# Antibody Fv mutations at a tryptophan-bearing site on CutA

A tryptophan on a β-strand was the most distinctive residue of this site on divalent-cation tolerance protein CutA from Nitrosomonas sp. The site also took in neighbouring tyrosines, an acidic loop and a helical face. All structures and outcomes here were computed, with no affinity measured.

Target sequence: MIETMLVITNFPDKKSALTFAQALIDKRLAACVNIMNGCTSVYRWQNNTEIADEIPIFVKTQPAHYQQVEELIVAMHPYELPEVITVPITGGLSDYLQWIIEETT

Starting antibody Fv: VH: EVQLVQSGAEVKKPGESLKISCQAFGYTSDFNFMEWIRQMPGQGLEWIGLILPFIGFPNYNENFKGQATLSADKSSSTAYLQWSSLKASDTAMYFCARDISSSYYTFALGYWGQGTMVTVSS VL: DVVMTQTPLSLPVTPGEPASISCTSGQSPPHPRGRNSLHWYLQKPGQSPKLLIYKDSNRFSGVPDRFSGSGSGTDFTLKISRVEAEDVGVYFCSQYLKLVTTFGQGTKLEIK

This is the structural model for those sequences.
């Protein structure tokens, strides 16, 4: 059974997202990082409704690297409370899931 | 009670290189971000760079790229600053410092080494 | 590149009187959820700097309550309600953003 995970975060701009993604790849903490075009986020913050344009980022990695990925997000992210959530990958193309493991080992 | 202990003072000639160590005690299992700062005599604080110890990823002040090199050894809780091709203007006190270590990374430098005086003269 | 501007650079104070030091960040307007990584340090003669205030207004362990910090946006203030002789030294603000720490020039506080 190939254990892989998706880490999701949102950055405020594409330049910081790309710098973050390159650092993950260079350190073999992710096999692939998807940087999306953007989304509109609606949320409450300090009693105010906020609307912001953000850049969603999907990090494909293995569970063993989560703490290092979190460390890098917190260090590079401009937000006081950055979004960092995980989704276990419960299935997929076997060769692709194996590739994720190989590129993060 | 975190303590940072730096290697001793050094006297160097122009063109020589430097390697300073900074060892953390009392907080070894959570060896956190380490930052390096220098202070020329009578001057303010100049940030040199930082290193993320889990990853080993350094980031530098643009003014010191190509001169300063940061590294860390997690197994010994030791960070290193290397400086190539020293000049007389590199005469300074060199400090290591790190985060106060909270549940939310604060990047507040709560713990400082004692400083390493480096004198570069002919 | 962020520039931190401190004022005043020299601050002579009579013991028992209040003191105030300002720090202005030259960065772009902050994000509404922007990280508050503005900190204050005191360096006494011949010593390493010591953390006084972190994240704008939080006193570090062992710092007397006569020290307080405040601010918003790009403008930050350190206040000493009643200056004592032991408060002499150079005060630095700093800000952390995206793997970079920037220090202000320093404010030398002296007893007149």
């Amino acid at each position: 059974m190939i254990e892989t995970m998706l880490v999701i975060t949102n950055f405020p701009d594409k330049k910081s997202a790309l710098t973050f993604a390159q650092a993950l790849i260079d350190k073999r903490l992710a096999a692939c990082v998807n940087i999306m075009n953007g989304c509109t986020s609606v949320y409450r913050w300090q009693n105010n409704t906020e609307i912001a344009d953000e850049i969603p980022i999907f990090v494909k990695t293995q569970p063993a690297h989560y703490q290092q990925v979190e460390e890098l997000i917190v260090a590079m992210h401009p937000y006081e409370l950055p979004e960092v959530i995980t989704v276990p990958i419960t299935g997929g193309l076997s060769d692709y899931l194996q590739w994720i493991i190989e590129e993060t080992t | 009670e975190v303590q940072l202990v730096q290697s001793g003072a050094e006297v160097k000639k122009p063109g020589e290189s430097l390697k300073i160590s900074c060892q953390a005690f009392g907080y070894t299992s959570d060896f956190n971000f380490m930052e390096w700062i220098r202070q020329m005599p009578g001057q303010g604080l100049e940030w040199i760079g930082l290193i993320l110890p889990f990853i080993g990823f350094p980031n530098y002040n643009e003014n010191f790229k190509g001169q300063a090199t940061l590294s860390a050894d997690k197994s010994s809780s030791t960070a290193y600053l290397q400086w190539s091709s020293l000049k007389a203007s590199d005469t300074a006190m060199y400090f290591c410092a790190r985060d106060i270590s909270s549940s939310y990374y604060t990047f507040a430098l709560g713990y400082w080494g004692q400083g390493t005086m480096v004198t570069v003269s002919s | 590149d962020v520039v931190m501007t401190q004022t005043p650079l020299s601050l002579p104070v009579t013991p028992g009187e209040p003191a105030s030091i300002s720090c202005t960040s030259g960065q772009s307007p902050p994000h509404p959820r922007g990280r508050n990584s503005l900190h204050w340090y005191l360096q006494k003669p011949g010593q390493s700097p010591k953390l006084l205030i972190y994240k704008d207004s939080n006193r570090f362990s062992g710092v007397p309550d006569r020290f307080s910090g405040s601010g918003s946006g790009t403008d930050f203030t350190l206040k000493i309600s009643r200056v004592e002789a032991e408060d002499v030294g150079v005060y630095f603000c700093s800000q952390y953003l995206k793997l970079v720490t920037t220090f202000g020039q320093g404010t030398k506080l002296e007893i007149k």

Numbering ran sequentially along each chain, and binder residues are marked VH or VL. At the start, VL CDR-L1 lay against target Y43, W45, Y79 and E80, while VH CDR-H2, VH CDR-H3 and VL CDR-L3 met the target helix spanning Q67 to M76. Each candidate was made from the best design so far and compared with it.

## VL L99N

With VL L99N, predicted association was strongly disfavored relative to the starting design. The CDR-L3 leucine had rested on target A75 and M76, whereas the asparagine candidate yielded no reliable pose. A polar amide probably suited this nonpolar patch poorly.

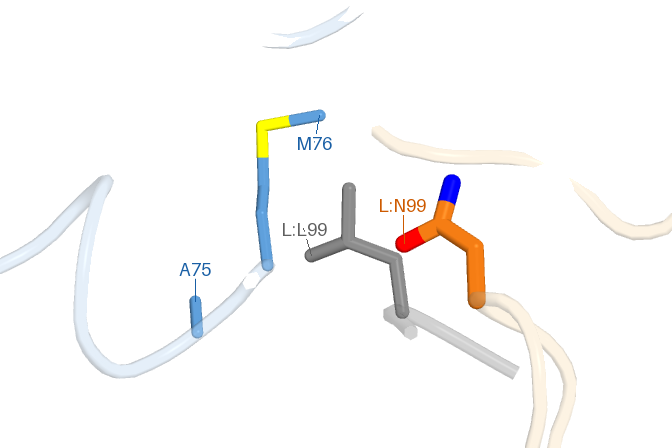
VL L99N is overlaid on the earlier pose beside target A75 and M76, with the old side chain gray, the new one orange and target residues blue. The close-ups each come from a single predicted structure, whose polar contacts are dashed; the discussion ignores those that don't recur across predictions.

## VH F57L

For VH F57L, the predicted change in binding was an increase, and the mutation was carried forward. The CDR-H2 phenylalanine had touched target K27 and L72, while leucine kept only K27. The smaller side chain may have fitted more easily, but the contacts alone did not explain the gain.

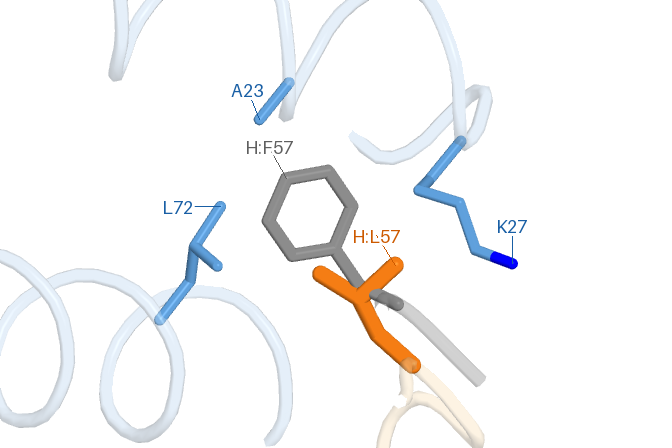
VH F57L is shown with target A23, K27 and L72.

## VH F54S and VL H31Y

VH F54S with VL H31Y seemed to help predicted binding, and both were retained. In CDR-H2, VH F54 had lain against target Q67, Q68 and E71, with a backbone hydrogen bond to E71. Serine hydrogen-bonded to E71 and, through its backbone, to Q68, and nearby VH G56 gained a backbone bond to target K27.

In CDR-L1, VL H31 had contacted only target Y79. Tyrosine also reached P12 and P78 and hydrogen-bonded to D13. A small hydroxyl group plausibly suited the polar helix surface, and a longer aromatic side chain the prolines, but neither mutation was tested alone.

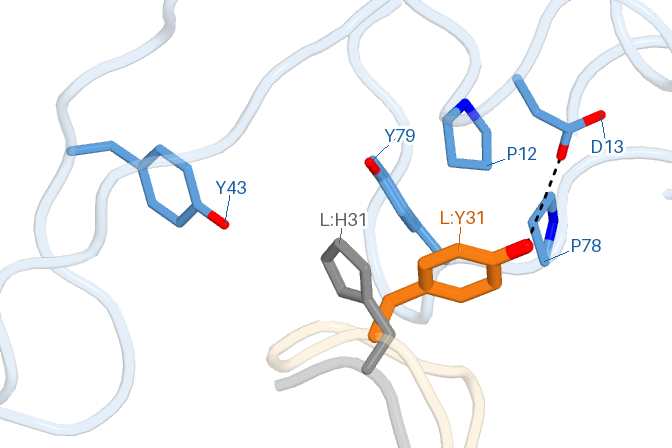
VL H31Y is shown with target P12, D13, Y43, P78 and Y79.

## VH S54E and VL R33K

The candidate with VH S54E and VL R33K had lower predicted affinity than the best design so far. Glutamate gave up the serine's side-chain bond to target E71 and placed a negative charge against that acid, while VH G56 and L57 lost target K27.

In CDR-L1, lysine preserved the arginine's contacts: packing against target Y43, W45 and Y79, a salt bridge to target E54 and a backbone bond to E80. The altered contacts therefore pointed toward VH S54E, although a cost from lysine could not be excluded.

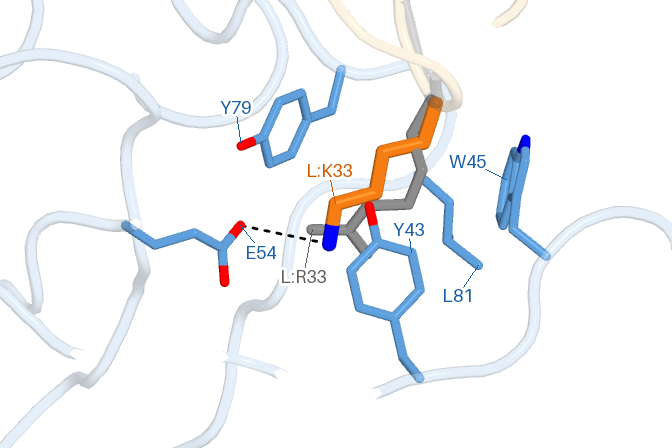
VL R33K is shown with target Y43, W45, E54 and Y79.

## VL R33F

VL R33F was predicted to give a far poorer binder than the best design so far. No dependable pose emerged, so the new contacts were unknown. Arginine had lain among target Y43, W45 and Y79 while pairing with target E54. Phenylalanine could offer aromatic packing but no charge, which probably contributed to the loss.

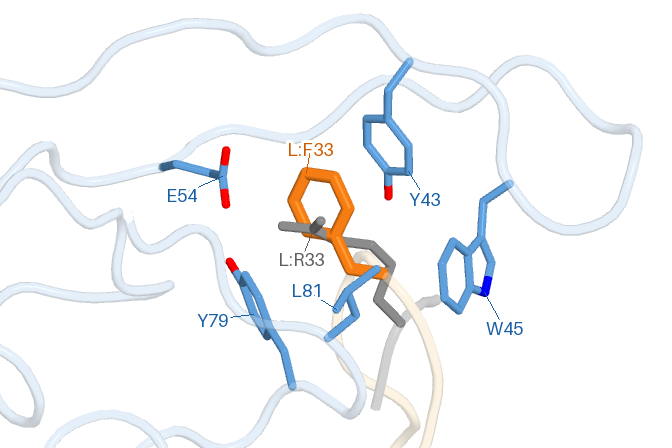
VL R33F is shown with target Y43, W45, E54 and Y79.

## VH D99V

VH D99V was predicted to make the binder tighter and joined the best design so far. Neither residue at this CDR-H3 position made lasting contact with the target. Elsewhere, VH Y104 gained a hydrogen bond to target E70 and VH F33 packed against A75, although VH D30 approached the like-charged E71 and VL R35 lost bonds to the H77 and Y79 backbone. The benefit was presumably indirect, perhaps through loop shape or reduced negative charge.

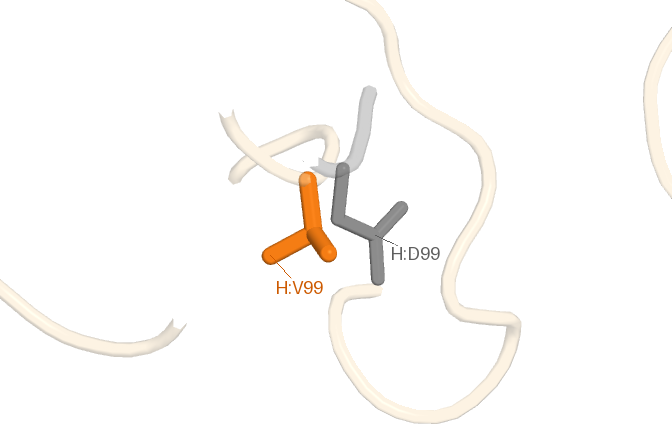
VH D99V is shown with no target residue near enough to be drawn.

## VH Y105R

With VH Y105R, predicted association was on par with the best design so far, and the mutation was not adopted. Both tyrosine and arginine leaned on target V74 from CDR-H3. The arginine formed no salt bridge with the nearby acids, suggesting that its carbon chain simply stood in for the ring.

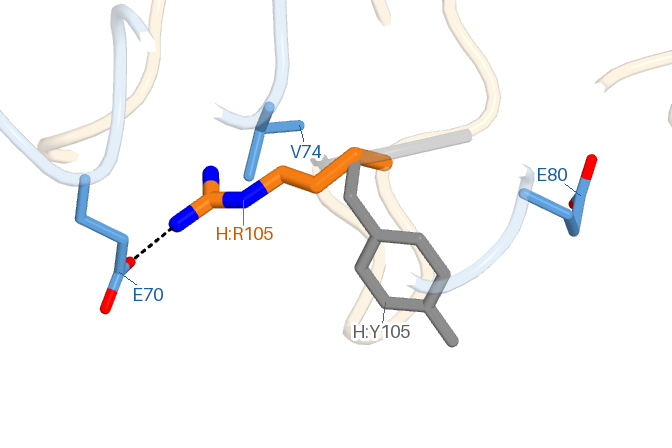
VH Y105R is shown with target E70, V74 and E80.

## VH L52Y

For VH L52Y, the predicted change in binding was a large decrease. The CDR-H2 leucine had only grazed target E71, L72 and A75. Tyrosine packed against E71 and hydrogen-bonded to it, but VH Y104 lost both E70 and V74. The larger ring may have disturbed the seating of CDR-H3 on the helix, outweighing the new bond.

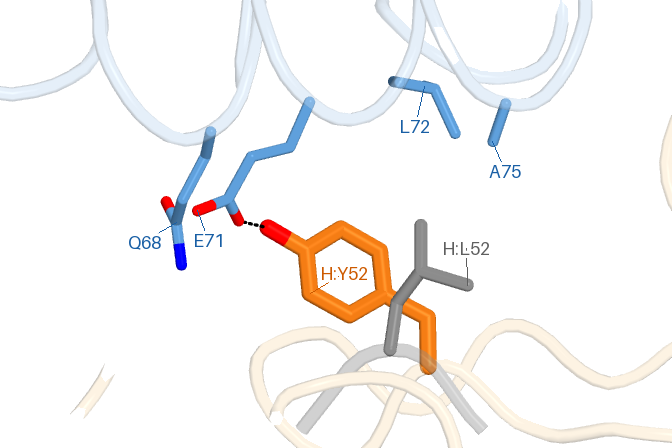
VH L52Y is shown with target Q68, E71, L72 and A75.

## VH Y105I and VL L99V

VH Y105I with VL L99V seemed neutral for predicted binding, and neither was kept. Isoleucine maintained the tyrosine's contact with target V74. Valine held target M76 but lost the leucine's packing and backbone bond with A75, a residue that VH L52 now contacted. Set beside the asparagine result, this suggested that nonpolar character mattered more than exact size at VL 99.

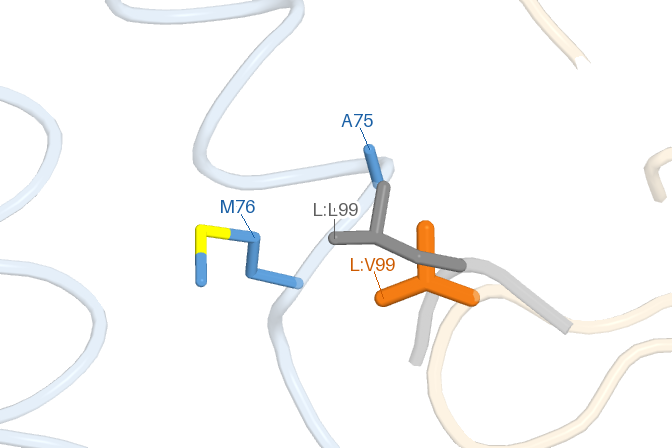
VL L99V is shown with target A75 and M76.

## VL S37D and VL K98E

The candidate with VL S37D and VL K98E had reduced predicted affinity relative to the best design so far. In CDR-L1, VL S37 had hydrogen-bonded to target E80 through both side chain and backbone, whereas aspartate made no stable contact, consistent with repulsion between acids. In CDR-L3, glutamate kept the lysine's packing against target P78 but lost its bond to S16. This candidate alone could not apportion the loss.

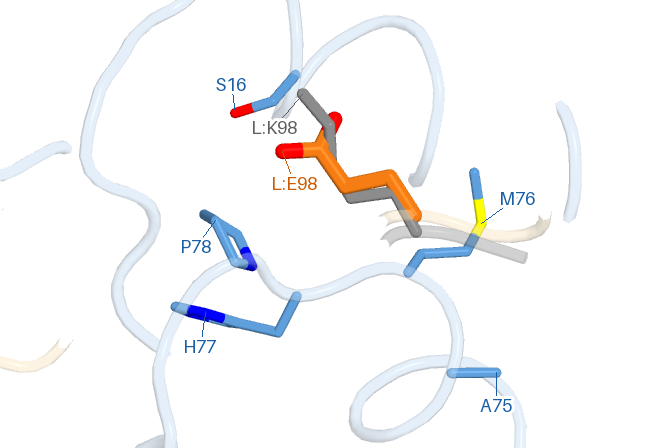
VL K98E is shown with target S16, M76, H77 and P78.

## VL N36D

VL N36D was expected to be a poorer binder than the best design so far. The CDR-L1 asparagine had bonded to target E80 through its backbone, and aspartate lost that contact. VL R35 also stopped packing against E80, and VH Y104 lost its bond to E70. Because the two side chains are nearly the same size, added negative charge beside E80 was the likely cause.

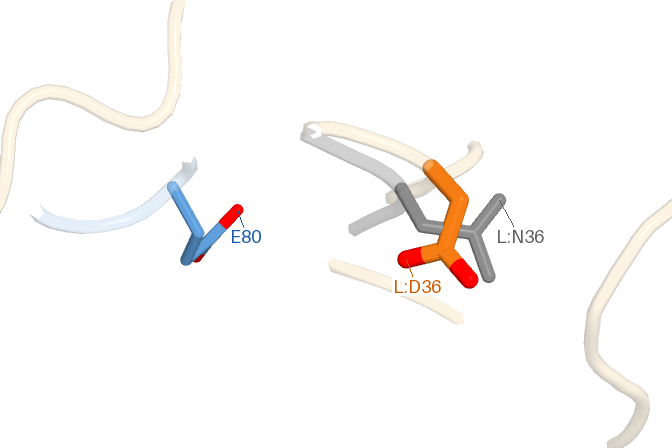
VL N36D is shown with target E80.

## VL K98E

VL K98E alone was predicted to make the binder neither tighter nor looser, and it was not carried forward. Glutamate again kept target P78 and gave up the bond to S16, which thus appeared dispensable. This implicated VL S37D in the earlier paired loss.

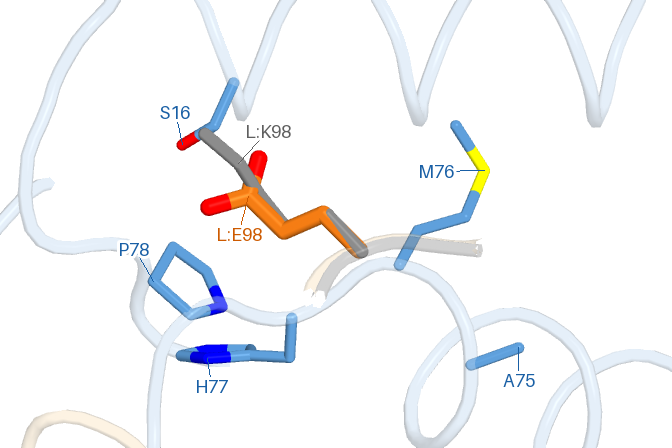
VL K98E is shown with target S16, M76, H77 and P78.

## VH S102I and VL K98E

With VH S102I and VL K98E, predicted association was heavily disfavored relative to the best design so far. Neither serine nor isoleucine at this CDR-H3 position held a target contact, yet the pose shifted. VL E98 lacked the lysine's contacts with target S16 and P78, VH Y104 lost its bond to E70, and VL S37 lost its side-chain bond to E80. Since VL K98E had been neutral alone, the branched isoleucine or the combination was probably responsible, perhaps by reshaping CDR-H3.

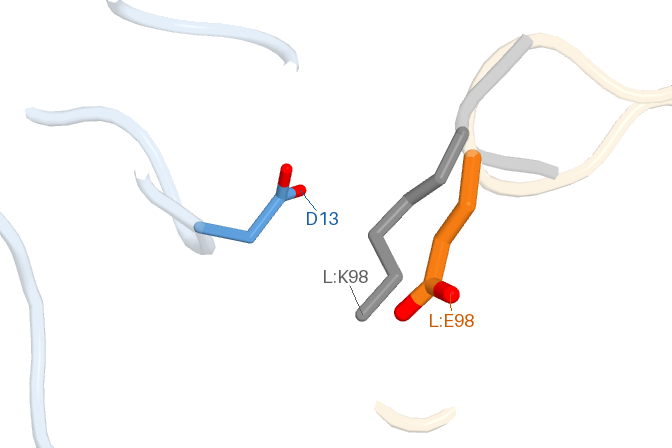
VL K98E is shown near target D13, with the old binder overlaid on the new pose.

## VL G34F and VL Y96M

For VL G34F with VL Y96M, predicted binding fell sharply. The CDR-L1 glycine had only brushed target P78, Y79 and E80, and phenylalanine added packing against P12, P78 and Y79. In CDR-L3, methionine lost the tyrosine's packing against target A75 and its bond to that residue's backbone. VH F107 also lost target V74. The missing hydroxyl or the loss of glycine's flexibility could each have contributed, and the two were not separated.

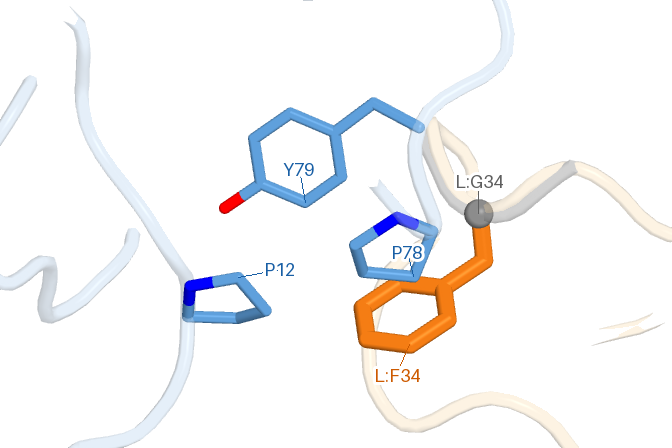
VL G34F is shown with target P12, P78 and Y79.

## VH Y104W and VL R33F

VH Y104W with VL R33F seemed to hurt predicted binding. Tryptophan kept target V74 and reached E71 but lacked the tyrosine's bond to E70. VL F33 sat among target Y43, W45, A52 and Y79 and kept the backbone bond to E80, without the salt bridge to target E54. VL Y31 also lost its bond to D13. Aromatic packing apparently did not make up for the lost polar contacts, which left unexplained why this pair fared less poorly than VL R33F alone.

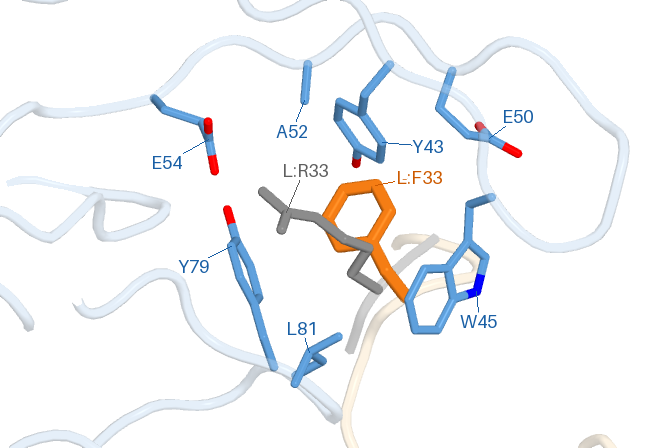
VL R33F is shown with target Y43, W45, A52, E54 and Y79.

## VH D30E and VL R33D

The candidate with VH D30E and VL R33D had lower predicted affinity than the best design so far. In CDR-H1, VH D30 had sat close to target E71, and glutamate no longer did. VL D33 retained target W45, Y79 and the E80 backbone bond but lost Y43 and the salt bridge to target E54. A short acid in a place suited to a long cation was the more plausible cause, though it was not isolated.

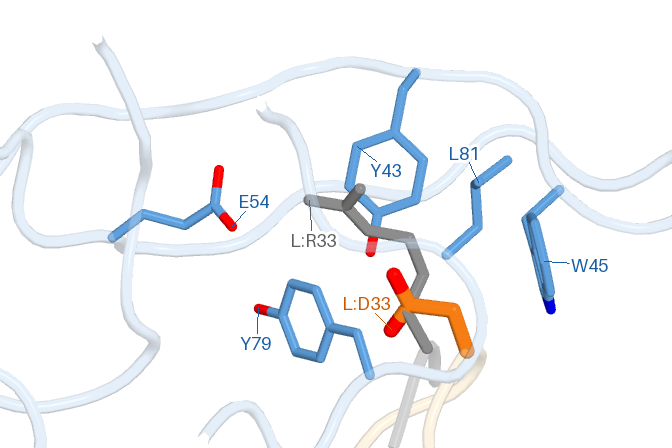
VL R33D is shown with target Y43, W45, E54 and Y79.

## The resulting design

The best design overall carried VH F54S, VH F57L, VH D99V and VL H31Y. Its predicted binding was far better than that of the start, and its interface was modelled with confidence.

Final sequence: VH: EVQLVQSGAEVKKPGESLKISCQAFGYTSDFNFMEWIRQMPGQGLEWIGLILPSIGLPNYNENFKGQATLSADKSSSTAYLQWSSLKASDTAMYFCARVISSSYYTFALGYWGQGTMVTVSS VL: DVVMTQTPLSLPVTPGEPASISCTSGQSPPYPRGRNSLHWYLQKPGQSPKLLIYKDSNRFSGVPDRFSGSGSGTDFTLKISRVEAEDVGVYFCSQYLKLVTTFGQGTKLEIK

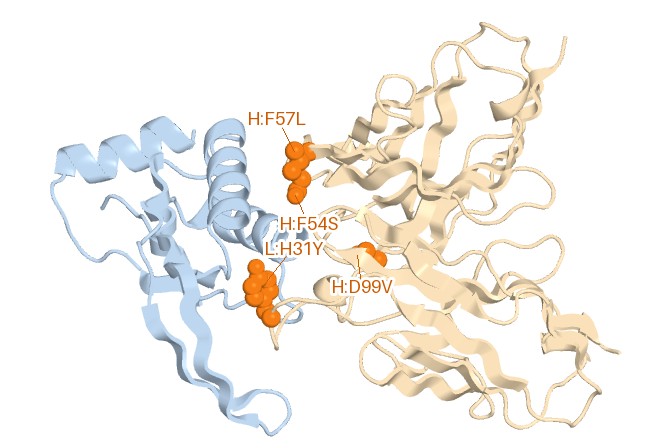
The final complex is shown with the target pale blue, the binder pale orange and the side chains that differ from the start as orange spheres.

## What the predictions favor at this site

The predictions favored a long cation at VL 33, lying among target Y43, W45 and Y79 and pairing with target E54. No candidate that replaced this arginine matched it. Beside target E80, they favored neutral polar residues at VL 36 and 37, with VL R35 bonding to the nearby target backbone.

On the helix, target V74, A75 and M76 called for nonpolar cover, supplied by VL L99, VH F33 and VH F107, while tyrosines at VL 96 and VH 104 combined packing with hydrogen bonds. VH I55 covered target L29 and L72. Leucine was preferred to phenylalanine at VH 57, and valine to aspartate at VH 99. Serine at VH 54 and tyrosine at VL 31, reaching target E71 and D13 respectively, were favored as a pair. VH 105 and VL 98 tolerated substitution.

The predictions argued against acids facing target E54, E71 or E80, a polar residue at VL 99, and added bulk at VH 52 or, less certainly, VH 102. Extra contacts at a mutated position did not by themselves mean tighter predicted binding.